# Nanobody variants against a DUF3253 domain-containing protein

The target was a DUF3253 domain-containing protein from Pseudomonadota, possibly a single domain of it. The site combined a helical surface rich in tryptophan and lysine with neighbouring strands and polar loops.

Target sequence: MSDDDKIEVENVNSPHHKTRVNRAKYQTMRQALMQVLPDEAPGMKVPDAKTALLPHLDQALFPGGDKAGWWLKCVQLDLEAKGIIARADKPPVRLFRLPG

Starting nanobody (VHH): ELQLVESGGGLVQAGGSLTVSCAASGFDFSIYTMGWSRQAPGKERELVAAIDWDDSTHYADTVKGRFTISRDNAKNTLYLQMNSLKPEDTAMYYCAALLSPDNWDLLSGYEYWGQGTQVTVSG

Here is the predicted structure of the unmutated complex.
């Protein structure tokens, strides 16, 4: 198993446990998500963000958008842990970018 | 530290029912595929049930209709309800976790394993 194929991600819900995931899938999902999220609270609901980002995904990595929901959640939790995106104060989960 | 601990095994008569549990700690349970496998003496370990991160469920043909997998993400606990038990269900039952959403039926993909709980079906 090659370390170059994997990237280490954090999780805002479990800050002491990091996981290793496919680098290419993570990166294409991260790029797609950051393209569609607004930069002001309260942001987009997760299902709306998923729908909006599907056209931006690399079809070779996500044929027909398969498994995009899990990868969106994976990237969301990592970016929240890193302070790159945030969720609105109240349910449902809505996401927005934080200033760089 | 990540841990999986099974409990609830025991001796049960054929046709009976039993629920086994798996307590998980040290990780966000909700992004894993959780599975139950079993190993009878002299046999290879086999997956019997899995539940994906989105609560989609999968079953081996040998247990479909008799076993129900479920989880409580608030309690980080996985369950296997076993009904209509048969002597051939006798095995050590293991809880396991897989981070990938795609590969529920591949044993080698499961990274974390419990120590197991024994289920013995007599009669």
């Amino acid at each position: 198993m090659s370390d170059d194929d994997k990237i280490e991600v954090e999780n805002v819900n479990s800050p002491h446990h990091k996981t290793r995931v496919n680098r290419a899938k993570y990166q294409t999902m991260r790029q797609a998500l950051m393209q569609v999220l607004p930069d002001e609270a309260p942001g987009m609901k997760v299902p709306d963000a998923k729908t909006a980002l599907l056209p931006h995904l690399d079809q070779a990595l996500f044929p027909g958008g398969d498994k995009a929901g899990w990868w969106l959640k994976c990237v969301q939790l990592d970016l929240e842990a890193k302070g790159i995106i945030a969720r609105a104060d109240k349910p449902p989960v809505r996401l927005f970018r934080l200033p760089g | 530290e990540l841990q999986l601990v099974e409990s609830g095994g025991g001796l049960v008569q054929a046709g009976g029912s039993l629920t086994v549990s798996c307590a998980a700690s040290g990780f966000d349970f909700s992004i894993y595929t959780m599975g139950w496998s079993r190993q009878a003496p002299g046999k290879e370990r086999e997956l019997v049930a899995a539940i994906d991160w989105d609560d989609s469920t999968h079953y081996a043909d040998t247990v479909k209709g008799r076993f129900t997998i479920s989880r409580d993400n608030a309690k980080n606990t996985l369950y296997l309800q076993m009904n209509s038990l048969k002597p051939e269900d006798t095995a050590m039952y293991y809880c396991a976790a897989l981070l990938s959403p795609d590969n529920w039926d591949l044993l080698s993909g499961y990274e974390y394993w419990g120590q197991g709980t024994q289920v013995t079906v007599s009669g």

Every structure and binding outcome here was computed by a predictive model, and none was measured. Numbering runs sequentially along each chain, not by an antibody scheme, and all mutations are in the nanobody.

Initially, nanobody Ile31, Trp53, Leu99 and Pro101 surrounded target Trp70. Nanobody Leu2 and Phe27 rested against target His17, while Asp28 hydrogen-bonded to target Asn11 and Asp102 paired with target Lys67.

## 1. Ser56→Asn

Ser56→Asn greatly increased predicted affinity and became the running best. Neither residue at this CDR2 position touched the target consistently. Nanobody Ile31 shifted its packing from target Lys73 to Leu77, but the contacts do not explain the gain.

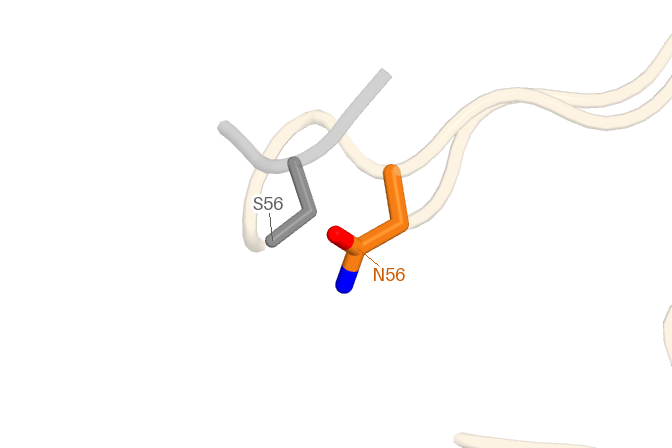
Ser56→Asn, with the old side chain gray and the new orange; target residues, blue in close-ups, are too distant to appear. Throughout, dashed lines are the polar contacts of just the one model drawn; the discussion ignores those that don't recur across predictions.

## 2. Ser100→Arg

Ser100→Arg scored far below the running best. The CDR3 serine had only grazed target Trp70. Arginine placed a positive charge near target Lys6, suggesting repulsion.

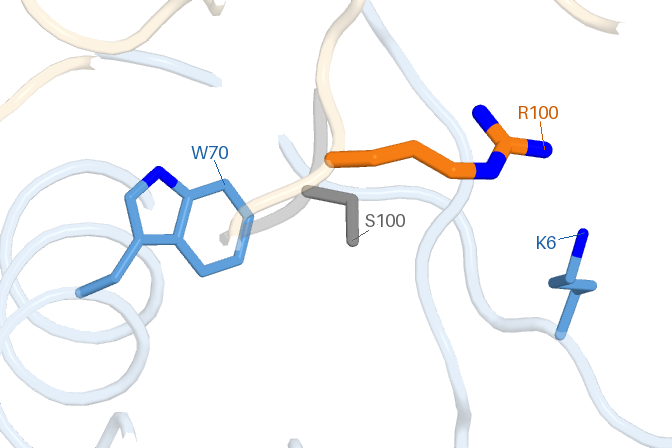
Ser100→Arg with target Lys6 and Trp70.

## 3. Ser100→Phe

With Ser100→Phe, the modelled interface deteriorated sharply. Serine's light touch on target Trp70 gave way to a complex that could not be placed reliably, perhaps because the ring needed too much room.

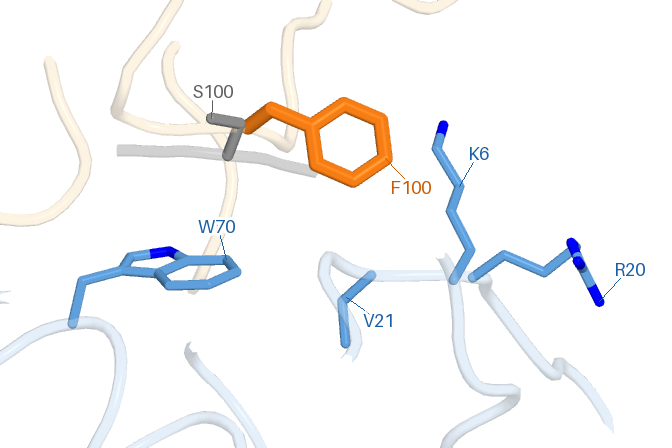
Ser100→Phe with target Lys6, Arg20, Val21 and Trp70.

## 4. Asp28→Pro

Asp28→Pro came out far behind in the prediction. In the running best, this CDR1 aspartate hydrogen-bonded to Asn11 and Asn13 in a target loop. Proline lacks a polar side chain and restricts the backbone, either of which could explain why no dependable binding mode emerged.

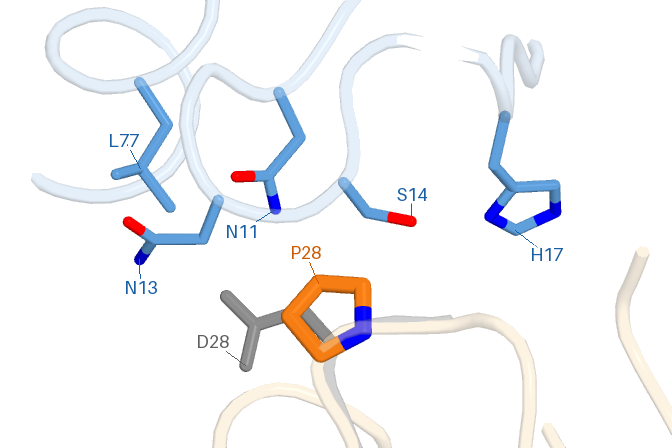
Asp28→Pro laid onto the earlier pose, with target Asn11, Asn13 and Ser14.

## 5. Ser100→Ala

Predicted affinity decreased with Ser100→Ala. Alanine packed against target Trp70 more than serine had, so added contact was not enough. The serine hydroxyl may help shape CDR3.

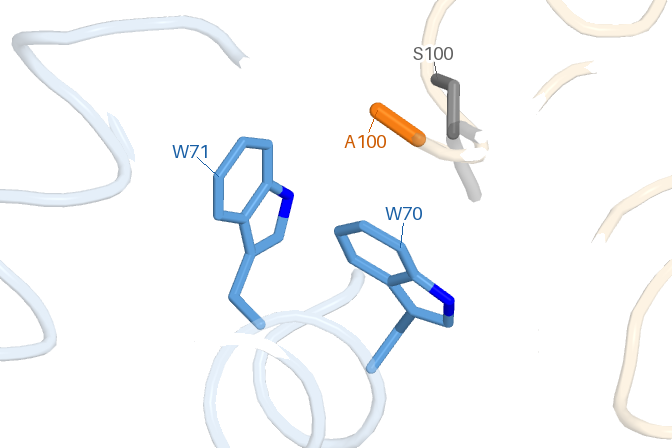
Ser100→Ala beside target Trp70 and Trp71.

## 6. Ile31→Leu + Trp53→Leu + Glu111→Lys

Ile31→Leu + Trp53→Leu + Glu111→Lys was far inferior by the score. Ile31 in CDR1 had made a backbone hydrogen bond to target Trp70 and touched target Leu77. Trp53 in CDR2 had covered target Gly69, Trp70 and Lys73, while Glu111 in CDR3 skimmed target Thr19. The mutant's placement was uncertain, and no single mutation can be blamed.

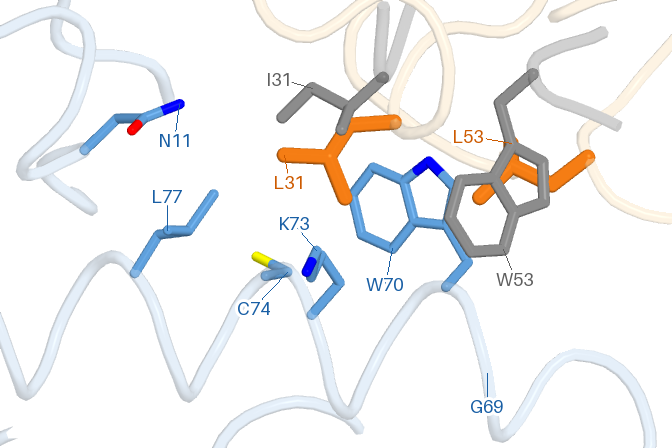
Ile31→Leu + Trp53→Leu with target Gly69, Trp70, Lys73 and Leu77.

## 7. Trp53→Met

Trp53→Met caused a large decrease in predicted affinity. Without the indole lying across target Gly69, Trp70 and Lys73, the model found no convincing arrangement. In this background, the broad ring apparently helped seat the nanobody on the helix.

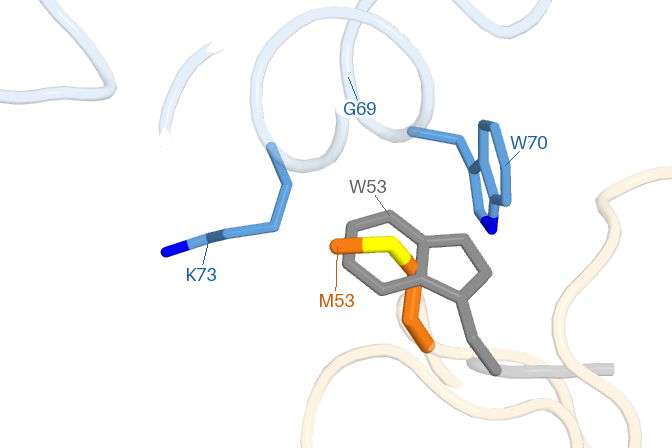
Trp53→Met with target Gly69, Trp70 and Lys73.

## 8. Asp102→Trp

The Asp102→Trp mutant scored far below the running best. The CDR3 aspartate had formed a salt bridge with target Lys25, which neutral tryptophan cannot do. That loss or the added bulk may explain why the complex was poorly defined.

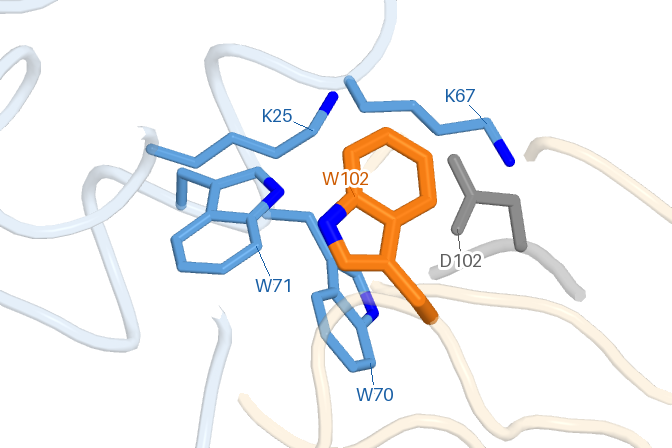
Asp102→Trp with target Lys25, Lys67, Trp70 and Trp71.

## 9. Ser100→Trp

Ser100→Trp fell far behind in the prediction. Serine had hardly reached target Trp70, yet replacing it left no trustworthy pose. Together with arginine, phenylalanine and the milder loss with alanine, this suggests a preference for a small polar residue.

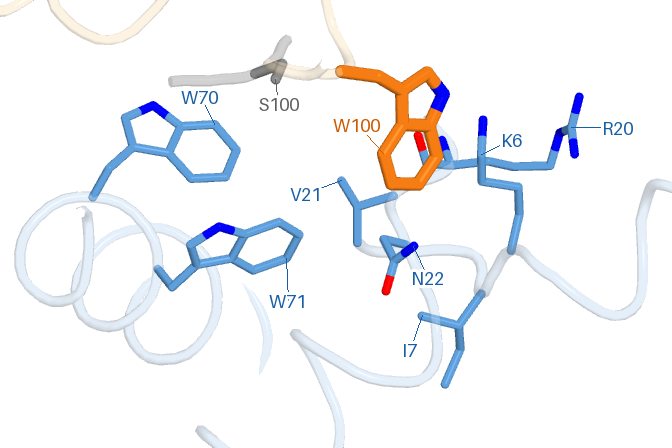
Ser100→Trp laid onto the earlier pose, with target Lys6, Val21, Trp70 and Trp71.

## 10. Trp53→Phe

The modelled interface deteriorated greatly with Trp53→Phe. The smaller ring kept target Gly69 and Trp70 but lost Lys73. Nanobody Ile31 also moved from target Leu77 to Trp70, Lys73 and Cys74. Aromatic character alone seemingly could not replace tryptophan's reach.

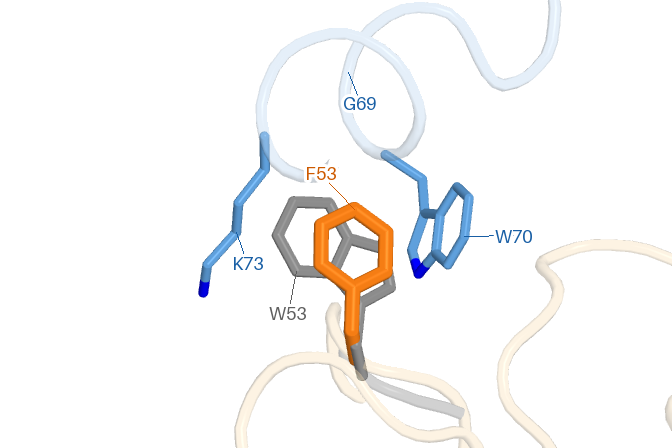
Trp53→Phe beside target Gly69, Trp70 and Lys73.

## 11. Trp53→Met + Leu99→Phe + Glu111→Lys

Trp53→Met + Leu99→Phe + Glu111→Lys came out ahead in the prediction, and all three joined Asn56 in the running best. In CDR3, Phe99 kept leucine's contacts with target Thr19, Val21 and Trp70 and added Val9 and Cys74, spanning a largely nonpolar patch between strands and helix. Met53 retained target Trp70 and Lys73 but lost Gly69, and Lys111 had no lasting contact.

In CDR1, Ser30 gained a hydrogen bond to target Lys73, Asp28 packed against target Asn13, and Ile31 traded packing on target Leu77 for Trp70. Since Trp53→Met alone had scored poorly, one or both accompanying mutations presumably compensated, but neither was tested separately.

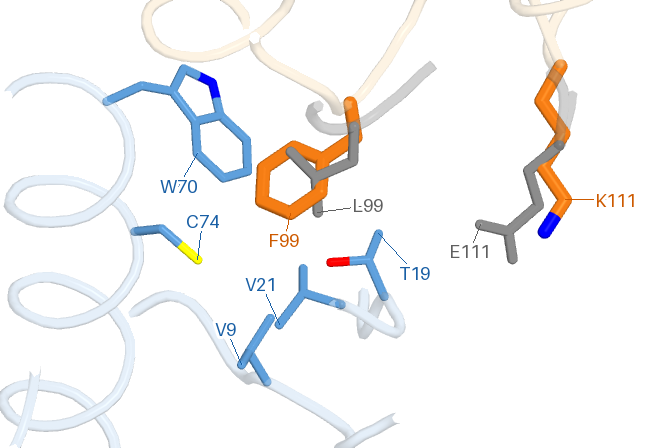
Leu99→Phe + Glu111→Lys with target Val9, Thr19, Val21, Trp70 and Cys74.

## 12. Phe99→Ser

Phe99→Ser sharply decreased predicted affinity. Phenylalanine had linked the target's strands to its Trp70 and Cys74, whereas the mutant could not be positioned with confidence. Serine was probably too short to span that gap.

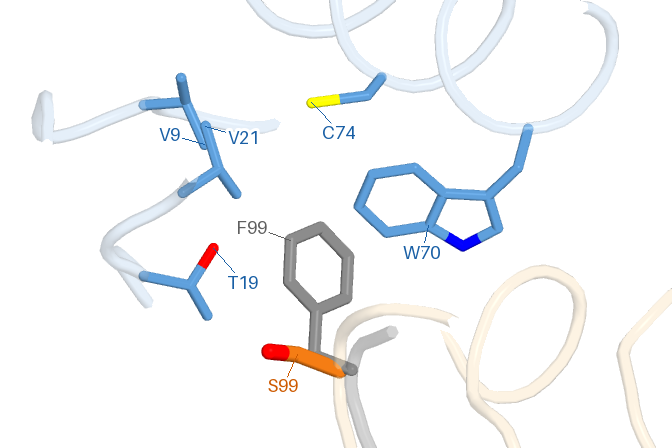
Phe99→Ser with target Val9, Thr19, Val21, Trp70 and Cys74.

## 13. Gly26→Ala

By the score, Gly26→Ala was far inferior. This CDR1 position lost its backbone hydrogen bond to target Ser14. Nanobody Leu2 left target His17, which nanobody Glu1 now touched, and Asp28 lost target Asn11 while gaining a salt bridge to target Lys73. Glycine may permit a loop shape that alanine disfavors.

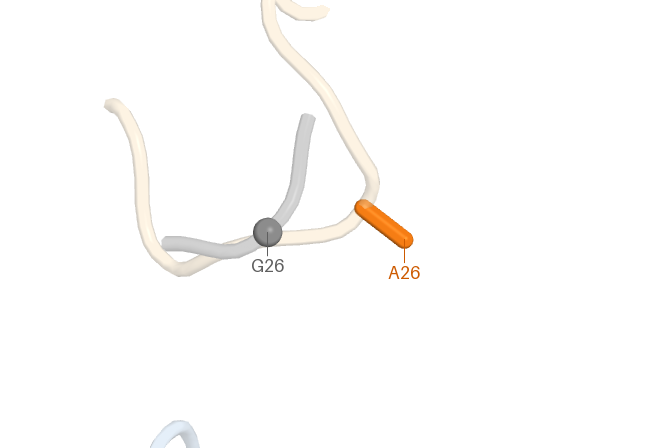
Gly26→Ala, with the old binder laid onto the new pose and no target residue near enough to draw.

## 14. Phe99→His

Phe99→His improved the modelled interface and was carried into the running best. Histidine gave up target Val9, Val21 and Cys74, stayed against Thr19 and Trp70, and gained a hydrogen bond to Thr19. A ring offering a polar partner to the threonine apparently outweighed broader nonpolar packing.

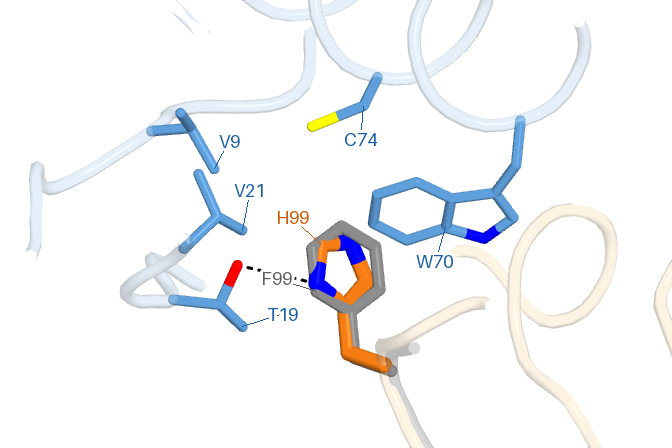
Phe99→His with target Val9, Thr19, Val21, Trp70 and Cys74.

## 15. Asp28→Ser + Ile31→Leu + His99→Ile

Asp28→Ser + Ile31→Leu + His99→Ile scored far below the running best. Asp28 had hydrogen-bonded to target Asn11 and Asn13, and His99 to target Thr19, while Ile31 fitted against target Trp70, Lys73 and Cys74. No reliable complex remained, and the mutations' effects cannot be separated.

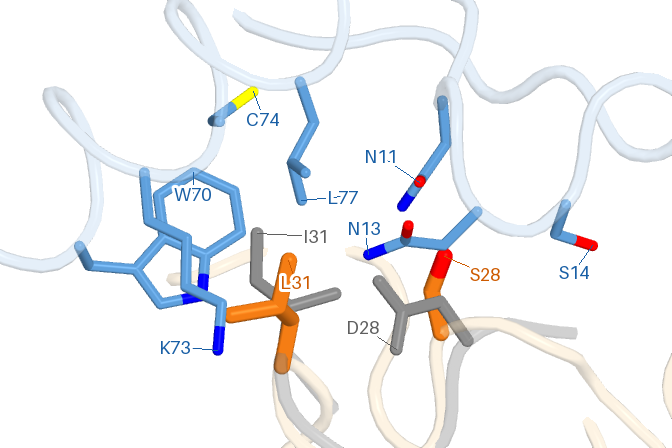
Asp28→Ser + Ile31→Leu laid onto the earlier pose, with target Asn11, Asn13, Trp70 and Lys73.

## 16. Asp28→Tyr

Predicted affinity decreased steeply with Asp28→Tyr. Tyrosine still touched both target asparagines, hydrogen-bonded to Asn13 and reached target Leu77. However, the hydrogen bond to target Asn11 vanished, as did that between nanobody Ser30 and target Lys73. The compact carboxylate probably suited this polar network better.

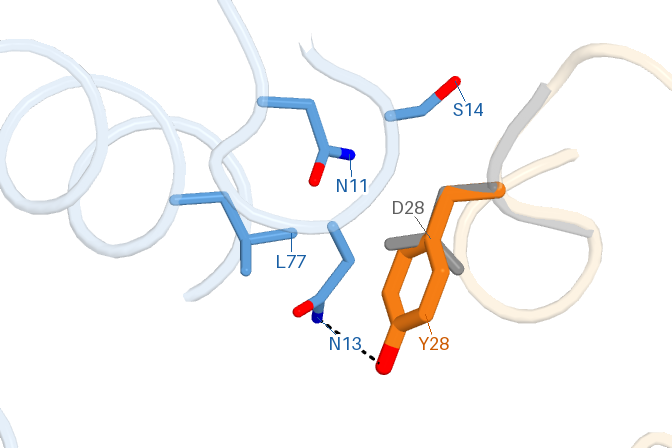
Asp28→Tyr with target Asn11, Asn13, Ser14 and Leu77.

## 17. Met53→Val

Met53→Val came out behind in the prediction. Valine kept target Trp70 but lost Lys73, plausibly because its short, branched side chain could not lie along the lysine's hydrocarbon stem.

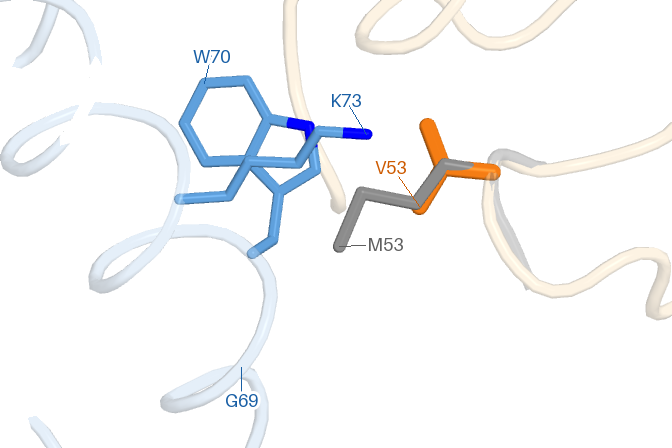
Met53→Val beside target Gly69, Trp70 and Lys73.

## 18. Phe27→Ser

With Phe27→Ser, the modelled interface deteriorated severely. The CDR1 ring had leaned on target His17, whereas serine only brushed target Ser14 and His17. Nanobody Leu2 also lost that histidine, and Ile31 lost its packing and backbone hydrogen bond with target Trp70. The ring may therefore brace CDR1 as a whole.

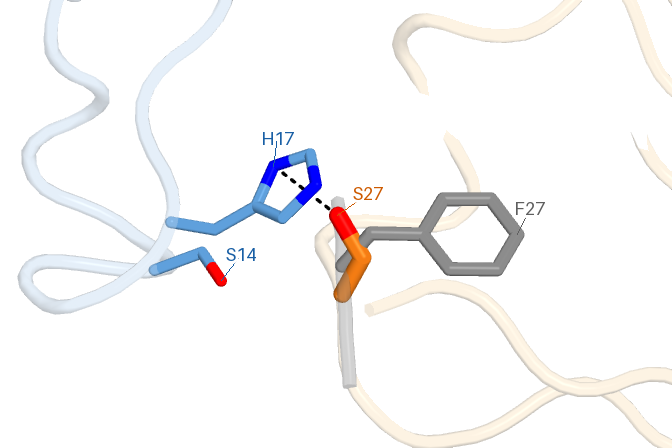
Phe27→Ser with target Ser14 and His17.

## 19. Pro101→Val

Pro101→Val was far inferior by the score. The CDR3 proline had nestled against target Lys67, Trp70 and Trp71, with a backbone hydrogen bond to that lysine. Valine left the binding mode unresolved, suggesting that proline's shape and rigidity mattered beyond its hydrophobicity.

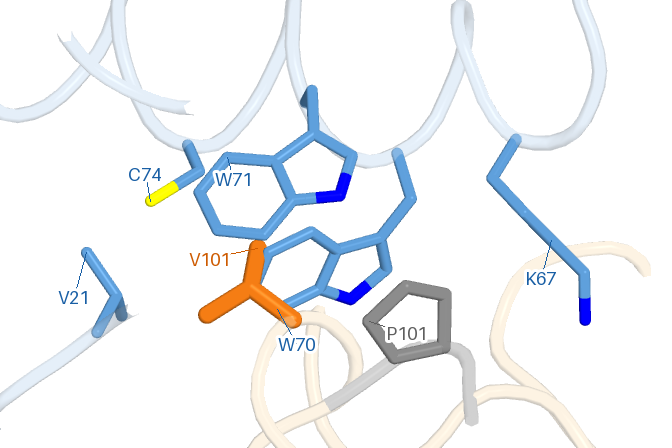
Pro101→Val laid onto the earlier pose, with target Lys67, Trp70 and Trp71.

## The final design and the target's preferences

Mutant 14 was the best overall and scored far above the start, with a confidently predicted interface. It carried Trp53→Met + Ser56→Asn + Leu99→His + Glu111→Lys.

Final sequence: ELQLVESGGGLVQAGGSLTVSCAASGFDFSIYTMGWSRQAPGKERELVAAIDMDDNTHYADTVKGRFTISRDNAKNTLYLQMNSLKPEDTAMYYCAALHSPDNWDLLSGYKYWGQGTQVTVSG

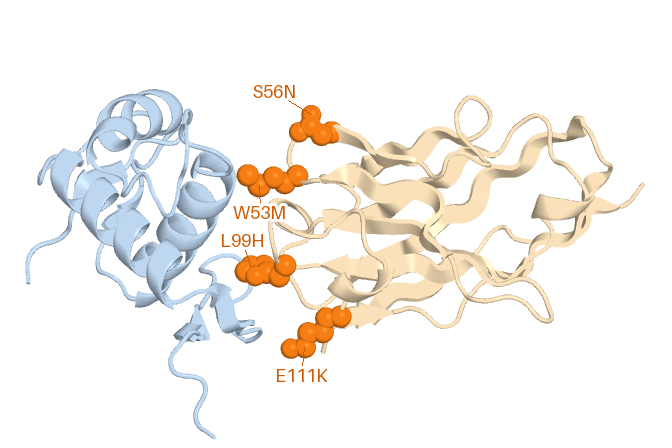
The final complex, with the target pale blue, the nanobody pale orange and side chains differing from the start as orange spheres.

The predictions favored enclosing target Trp70 with nanobody Ile31, Met53, His99 and Pro101. Position 99 did best with a ring that also hydrogen-bonded to target Thr19. Position 53 favored side chains long enough to reach target Lys73, although methionine succeeded only alongside the changes at 99 and 111.

Around this core, the favored design paired Asp28 with target Asn11 and Asn13, Ser30 with target Lys73, and Asp102 with target Lys25 and Lys67. Target His17 met nanobody Leu2 and Phe27 and hydrogen-bonded to nanobody Tyr32. Asn56 helped without an evident contact.

The predictions disfavored bulk or positive charge at nanobody position 100, serine in place of the rings at 27 and 99, and the tested replacements of Gly26, Asp28, Pro101 and Asp102. At 28 and 99, they preferred well-placed hydrogen bonds to wider packing.